# Reading a nanobody interface on a plasmid stabilization protein, one trial at a time

The target is the plasmid stabilization system protein from Hyphomicrobiales, and the binder is a nanobody. The site poses a mixed chemical problem. Its middle is greasy and aromatic, with W48, F51, Y53, I66 and I68 on or beside the strands. Around that lie polar and charged groups: H44, N46, Q80, H81, E83 and D85. A binder has to cover the first without stranding the second. Every structure and every binding outcome described here is computed, not measured at the bench.

Residues are numbered sequentially along each chain, not by an antibody scheme.

Target sequence: MREIKESESFGAAVTALGGYRAIDKAMEAIVEGLYRNPFGFDSHQNDWCSFRYARTKRIDSIPPLIVIFTIEENGDVVLQHVEEDDNPYIE

Starting nanobody sequence: DVQLVESGGGSVQAGGSLRLSCAASGKNLNLFVMGWFRQAPGKEREGVAAGAKFFPGTYYADSVKGRFTVSLDNAENTVYLQMNSLKPEDTALYYCAAEYFRLSSSDGGSSDFYWGQGTQVTVSS

Computed backbone of the complex, before any changes:
Amino acid sequence: MREIKESESFGAAVTALGGYRAIDKAMEAIVEGLYRNPFGFDSHQNDWCSFRYARTKRIDSIPPLIVIFTIEENGDVVLQHVEEDDNPYIE
Amino acid sequence: DVQLVESGGGSVQAGGSLRLSCAASGKNLNLFVMGWFRQAPGKEREGVAAGAKFFPGTYYADSVKGRFTVSLDNAENTVYLQMNSLKPEDTALYYCAAEYFRLSSSDGGSSDFYWGQGTQVTVSS
């Protein structure tokens, strides 16, 4: 059975956003996909690193987010990071 | 923009150690992957080691595994390369590099590399 785990870096990122309430509905929107087919999410891979990511839509007061995760050999998902999906060039 | 400032290069005898440092400044450092490349005369540039704050030590070239350690100081936005048990074949110009990965609806996702000026590492027998 696939598990979804949280790394220490994910926990720190959640705290920086204001705690789990800052991401809860965004996570609910993607959790089924993470269980069913985490390999269906976009990926970034080069010689340096490999990770997958999910972009979420605005839900209520929760802004769009980027959730970064990796997949272990046993198929478990490890949430690694989360941040707001905002563009610093929006002026 | 991202600016990279390197230090720590020099000359050592085989078996010695050096620590390279690279301080980064700029925006969006949280999605930043930072690392080190090297280029010896007559050879192609190669990746040495890389990491990010959420992927510590995610890449090492086979030739440096067990001898080099990359680490990140989040408080100072600084990436280090600890080089131990140095060999003459480690002689190269080492440069800090940063991969800035940006998701944009117009680009469909893109990455850019930012480079330091390079610092010479020379290992004599």

In the starting model, all three CDR loops take part. V33 (CDR1), A50 and Y59 (CDR2) and A97 and F113 (CDR3) gather around target W48, joined by framework residue F37. F55 (CDR2) covers F51, I68, T70 and Q80, while F54 beside it meets H81. In CDR3, E99 hydrogen-bonds to H44 and N46, F101 lies against H44, F51 and Y53, and L103 reaches Y53 and I66.

1. The first trial combines T58Y and Y59R in CDR2 with A97L and S111A in CDR3. Together they are predicted to weaken binding, and the starting design stays the working design. Before the change, Y59 packs against target D47 and W48, A97 sits on W48, S111 only grazes H44, and T58 has no steady contact. Afterwards the model offers no pose reliable enough to read contacts from. One possible reason is size: leucine is bulkier than alanine, and position 97 lies right against W48. The four substitutions cannot be separated.

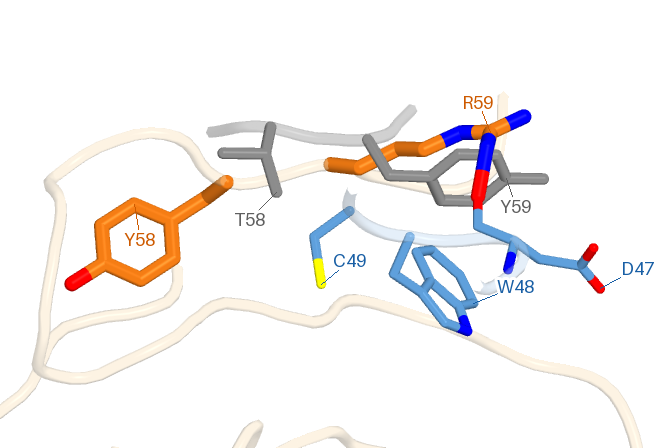
Y59R and T58Y near target residues D47, W48 and C49, with the old side chains in gray, the new ones in orange and the target in blue. Dashes in these pictures mark polar contacts in a single prediction; the text counts only contacts that most of the models share.

2. The second trial makes N28H in CDR1 and Y100L, F101I and L103F in CDR3. Binding is predicted to stay about the same, so the working design does not change. H28 gains only a light touch on target D86 and Y89, and position 100 has no steady contact before or after. I101 keeps H44 and F51 but gives up Y53. F103 holds Y53 and I66, adds F51, and its backbone hydrogen-bonds to N87. The larger ring at 103 probably makes up for the contact lost at 101.

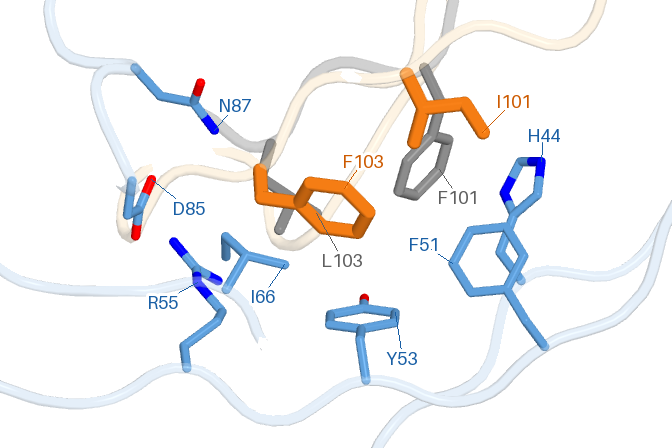
L103F and F101I among target residues H44, F51, Y53, R55, I66, D85 and N87.

3. Next come N28R, N30D and V33I in CDR1, with Y59D in CDR2. This set is predicted to weaken binding and is not carried forward. In the working design, N30 brushes target E83, V33 packs on W48 and C49, and Y59 packs on D47 and W48. The new model has no trustworthy pose, so the replacement contacts are unknown. Charge offers a plausible explanation: D30 would sit near E83 and D59 near D47, and like charges repel.

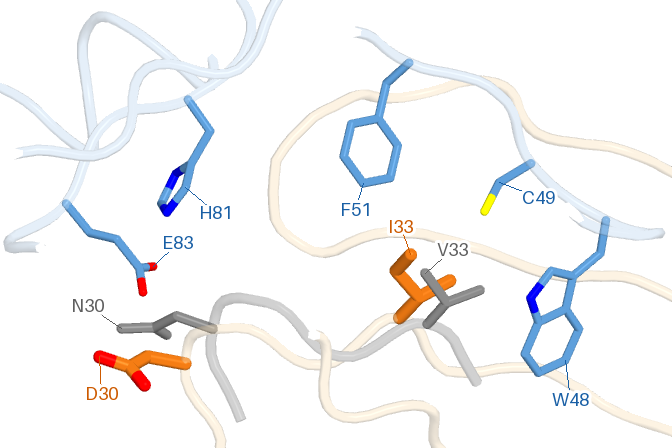
V33I and N30D near target residues W48, C49, F51, H81 and E83.

4. The fourth trial brings M34L (CDR1), Y59N (CDR2), and E99L and R102I (CDR3). Binding is predicted to weaken, and the working design stands. M34 had only a slight contact with target W48, and R102 only a slight one with N87. Y59 and E99 were doing more, the first against D47 and W48, the second through hydrogen bonds to H44 and N46. Again no dependable pose emerges. A likely contributor is E99L, since a leucine side chain cannot form hydrogen bonds, but the trial does not isolate it.

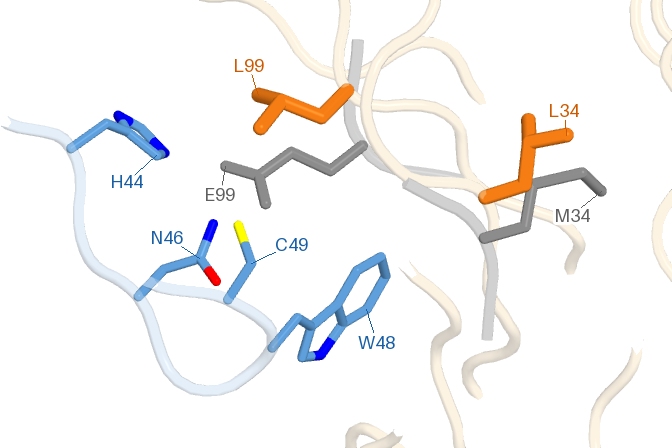
E99L and M34L near target residues H44, N46, W48 and C49.

5. Two substitutions make up this trial: M34W in CDR1 and Y59I in CDR2. The pair is predicted to weaken binding, leaving the working design as it was. M34 barely meets target W48, while Y59 lies against both D47 and W48. The model does not settle on a pose that can be trusted, so the lost or gained contacts cannot be listed. Tryptophan is much larger than methionine, and position 34 may not have room for it.

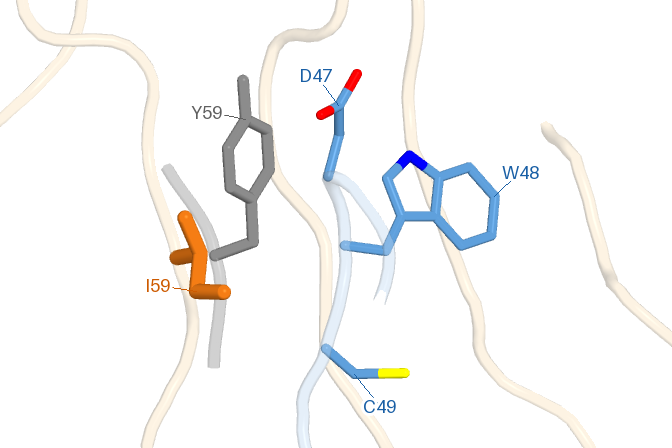
Y59I near target residues D47, W48 and C49, with the variant laid onto the earlier design's pose.

6. V33P in CDR1 is paired with R102Y in CDR3. The predicted effect on binding is close to nil, and neither substitution is kept. P33 packs on target W48 and C49, just as V33 did. Y102 loses the faint contact that R102 made with N87 and finds nothing steady in its place. The result is in keeping with proline and valine both being compact and nonpolar, and with position 102 contributing little.

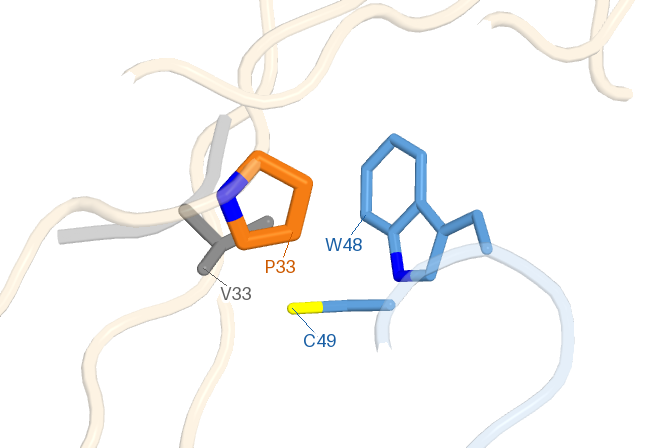
V33P against target residues W48 and C49.

7. R102Y returns, this time with G109I, also in CDR3. The pair is predicted to strengthen binding and becomes the working design. Y102 again has no steady contact. G109 had none either, but I109 packs on target F51 and Y53, and its backbone hydrogen-bonds to Y53. The loop shifts around it: L103 gains D85 and a backbone hydrogen bond to N87, while F101 and L103 both leave Y53. The gain plausibly comes from putting a nonpolar side chain where glycine has none, though R102Y came along with it.

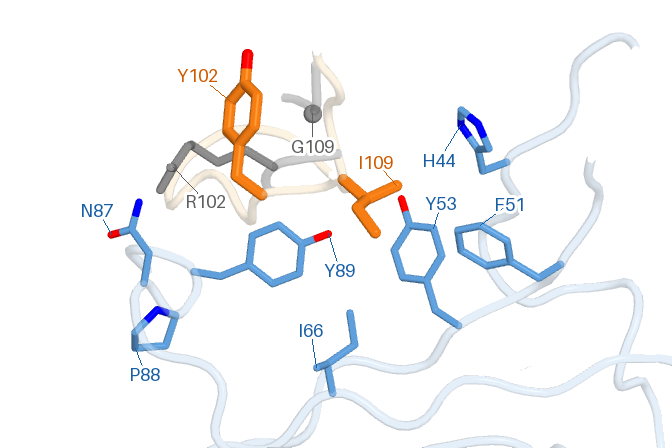
G109I and R102Y with target residues H44, F51, Y53, I66, N87, P88 and Y89.

8. This trial joins F32L in CDR1 to L103F in CDR3. Binding is predicted to strengthen, and both substitutions enter the working design. Position 32 has no steady contact with the target in either version. F103 keeps R55, I66 and its backbone hydrogen bond to N87, and trades D85 for Y53. Nearby, F101 now also packs on C49, and the backbone of S105 bonds to that of N87. Phenylalanine's larger nonpolar surface may suit this spot, but F32L could have helped indirectly.

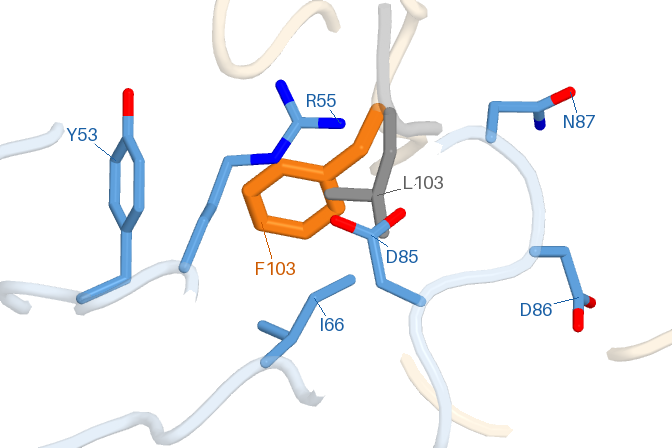
L103F among target residues Y53, R55, I66, D85, D86 and N87.

9. F101Y and I109K, both in CDR3, are tried together. They are predicted to weaken binding greatly, and the working design is retained. On paper the new contacts look good: Y101 keeps target H44, C49 and F51 and adds a hydrogen bond to H44, while K109 also bonds to H44 and packs on H44, F51 and Y53. But E99 loses its bond to H44, and F103 loses R55 and its backbone bond to N87, gaining only I68. Lysine's positive charge is probably a poor match for the aromatic surface that I109 covered.

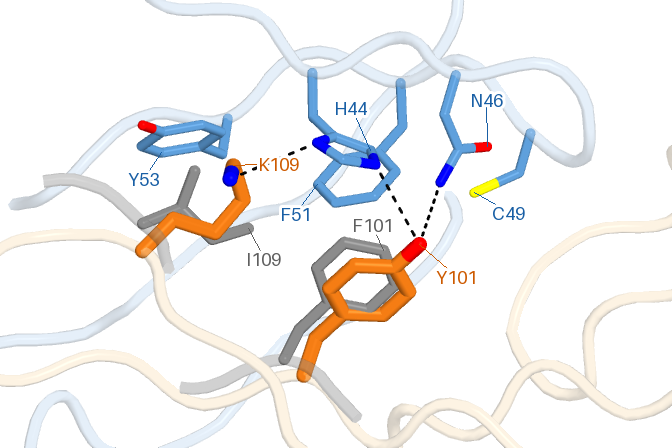
F101Y and I109K near target residues H44, N46, C49, F51 and Y53.

10. Four substitutions follow: F54Y and F55H in CDR2, F103L and S104G in CDR3. Together they are predicted to weaken binding by a large margin, and none is kept. Y54 holds on to target H81 but leaves F51 and I68. H55 gives up F51 and Q80 for S50 and T70, with a side-chain hydrogen bond to the backbone of S50. L103 loses Y53, though it gains D85 and N87 contacts and keeps its backbone bond to N87. The backbone bond from position 104 moves from R55 to N87, and S105 loses its contacts with N87 and I90. Less nonpolar surface at 103 may be part of the cause.

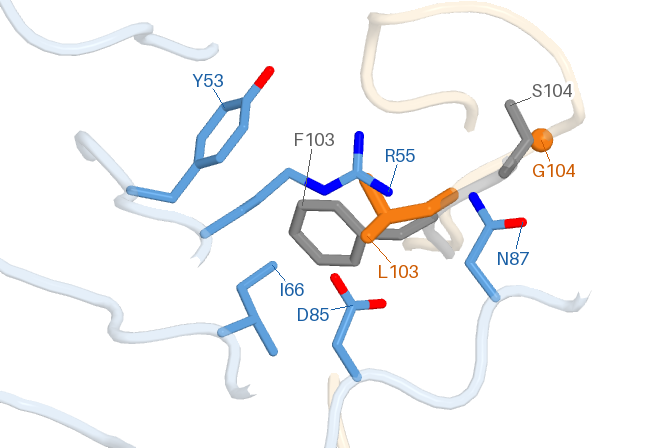
F103L and S104G near target residues Y53, R55, I66, D85 and N87.

11. V33P is tried again, now beside P56F in CDR2. The pair is predicted to weaken binding greatly, so the working design stays. P33 keeps target C49 but not W48. P56 had only skimmed Q80, whereas F56 packs on C49 and F51. Meanwhile F54 loses F51 and I68, and L31 loses E83; a new backbone bond from G108 to R55 does not compensate. The bulky ring at 56 may be crowding F54 away from its place.

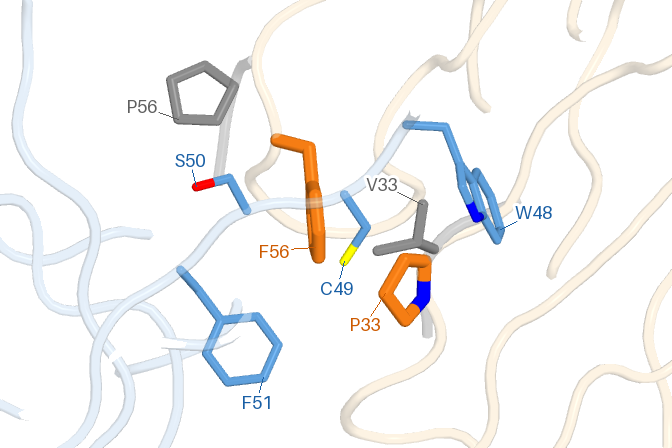
P56F and V33P near target residues W48, C49, S50 and F51, with the old binder laid onto the new pose.

12. N30I and G35S in CDR1 are combined with F55L and Y59L in CDR2. Predicted binding is about level with the working design, which is left unchanged. I30 packs on target H81, S35 loses a marginal contact with W48, L55 keeps F51 but drops Q80, and L59 still packs on W48. P56 picks up Q80, while L31, V33 and F54 lose E83, W48 and H81 respectively. Leucine is nonpolar like the rings it replaces, which may be why the core packing largely survives.

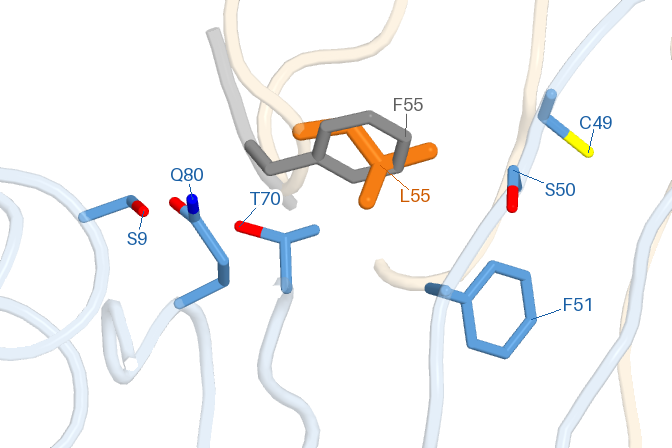
F55L near target residues S9, C49, S50, F51, T70 and Q80.

13. Here a single substitution stands alone: F55Y in CDR2. It is predicted to strengthen binding and joins the working design. Y55 still packs on target F51 and Q80, adds T70, and its side chain hydrogen-bonds to the backbone of S50. N30 gains packing on H81, and A97 loses W48. The likely reason is that tyrosine keeps an aromatic ring while adding a hydroxyl that can hydrogen-bond. With nothing else altered, the predicted gain belongs to this substitution.

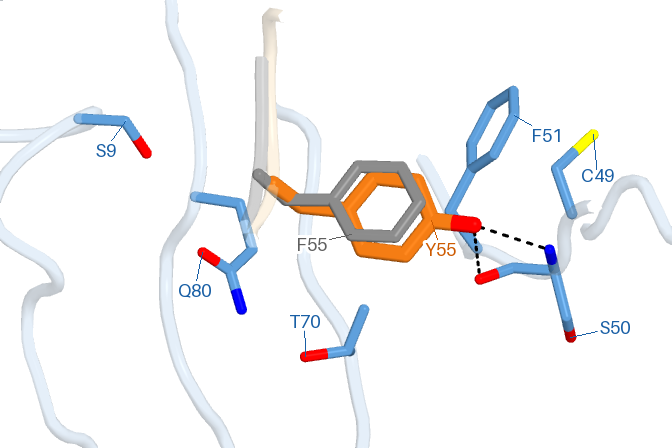
F55Y near target residues S9, C49, S50, F51, T70 and Q80.

14. F54K and Y55F in CDR2 are joined by Y102R and I109L in CDR3. The set is predicted to weaken binding greatly, and the working design is kept. K54 retains target H81 but loses F51 and I68, while its backbone bonds to S9. F55 gives up the bond to S50 and the T70 contact, and gains I68. R102 touches nothing steadily. L109 still packs on H44, F51 and Y53 but loses its backbone bond to Y53. N30's bond to E83 and D107's backbone bond to R55 also go. The contacts do not show which substitution does the most harm.

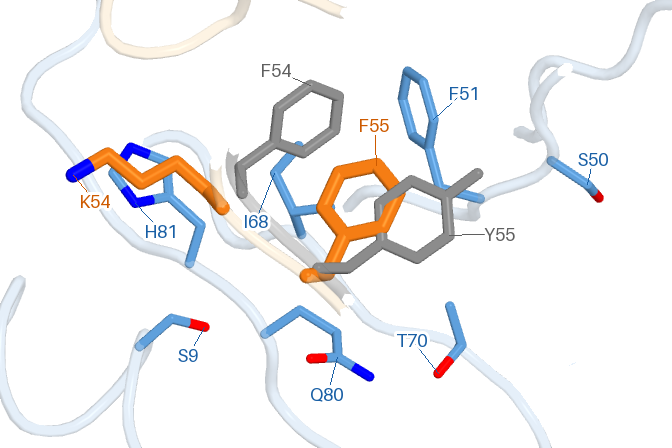
Y55F and F54K near target residues S9, S50, F51, I68, T70, Q80 and H81.

15. F54K and Y55F reappear, now with V33A in CDR1 and G57Q in CDR2. This group is predicted to strengthen binding and becomes the working design. A33 touches target W48 and C49 only lightly. K54 packs on H81 and forms a salt bridge with E83. F55 covers F51, I68, T70 and Q80, and although it loses tyrosine's bond to S50, the side chain of Q57 now bonds to that same backbone. L32 gains H44 and F51, and A97 regains W48, against small losses at N30, L31 and E99. Opposite charges at K54 and E83 plausibly help, but the four changes share the credit.

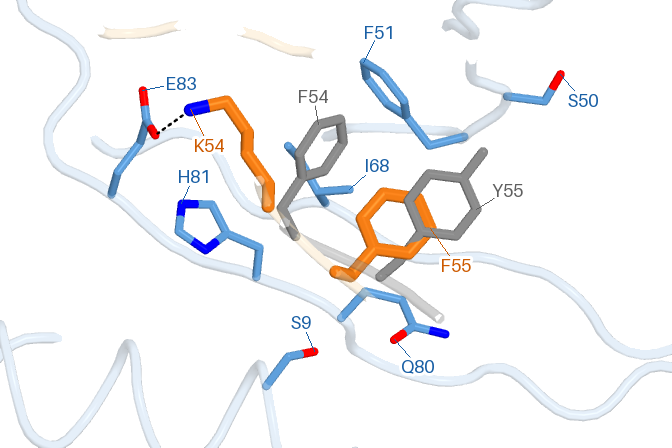
Y55F and F54K near target residues S9, S50, F51, I68, Q80, H81 and E83.

16. G35P in CDR1 is paired with I109V in CDR3. Binding is predicted to weaken greatly, and neither substitution is carried forward. P35 packs on target W48, which G35 had only grazed. V109 keeps H44, Y53 and its backbone bond to Y53 but loses F51. L32 swaps H44 for C49, E99 gains a bond to W48, N30 loses its bond to E83, and F55 leaves T70. Valine is smaller than isoleucine, which may explain the missing F51 contact, yet so large a drop is more than these contacts readily account for.

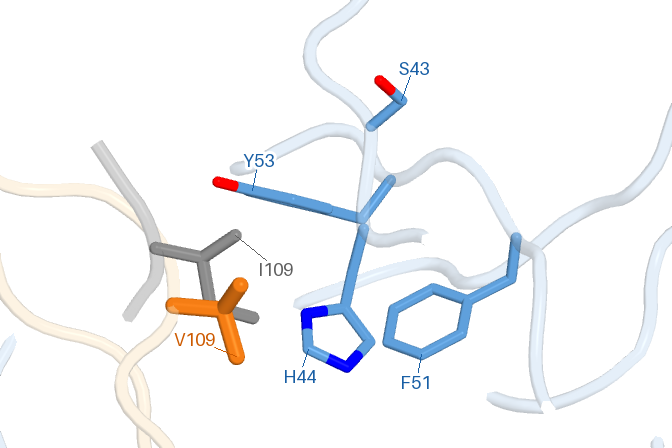
I109V near target residues S43, H44, F51 and Y53.

The best design overall is the one reached in trial 15. It differs from the start by F32L, V33A, F54K, G57Q, R102Y, L103F and G109I, and it is predicted to bind far better than the starting design.

Final nanobody sequence: DVQLVESGGGSVQAGGSLRLSCAASGKNLNLLAMGWFRQAPGKEREGVAAGAKKFPQTYYADSVKGRFTVSLDNAENTVYLQMNSLKPEDTALYYCAAEYFYFSSSDGISSDFYWGQGTQVTVSS

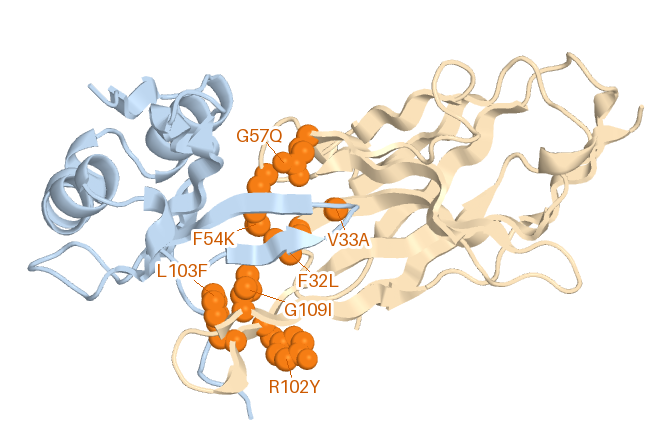
The whole final complex, with the target in pale blue, the binder in pale orange and the side chains that differ from the start as orange spheres.

## What this target wants from a binder

The predictions favor a nonpolar CDR3 core against F51, Y53 and I66. Position 109 suits isoleucine: lysine, leucine and valine each appeared in a group with much weaker predicted binding, though never alone. Position 103 favors phenylalanine, which was neutral in one group and part of a gain in another. At 101, phenylalanine remains the safest choice; isoleucine was tolerated in a mixed group.

In CDR2, position 55 needs a side chain that can cover F51. Tyrosine beat phenylalanine in a direct comparison, yet phenylalanine works well in the final design, where Q57 supplies the bond to the S50 backbone. Lysine at 54 can pair with E83, but its value seems to depend on its partners, since it appeared in both a gain and a large loss. Y59 is worth keeping beside W48: arginine, aspartate, asparagine and isoleucine all came in weakened groups, while leucine was tolerated in one.

The predictions also favor keeping E99 for H44 and N46, and a small residue at 97 against W48, although each was tested only once and in company. Position 102 makes little contact, so it offers little to gain. What to avoid, as far as these trials can say, is acidic side chains near D47 and E83, a positive charge against the F51 and Y53 surface, and added bulk at position 56.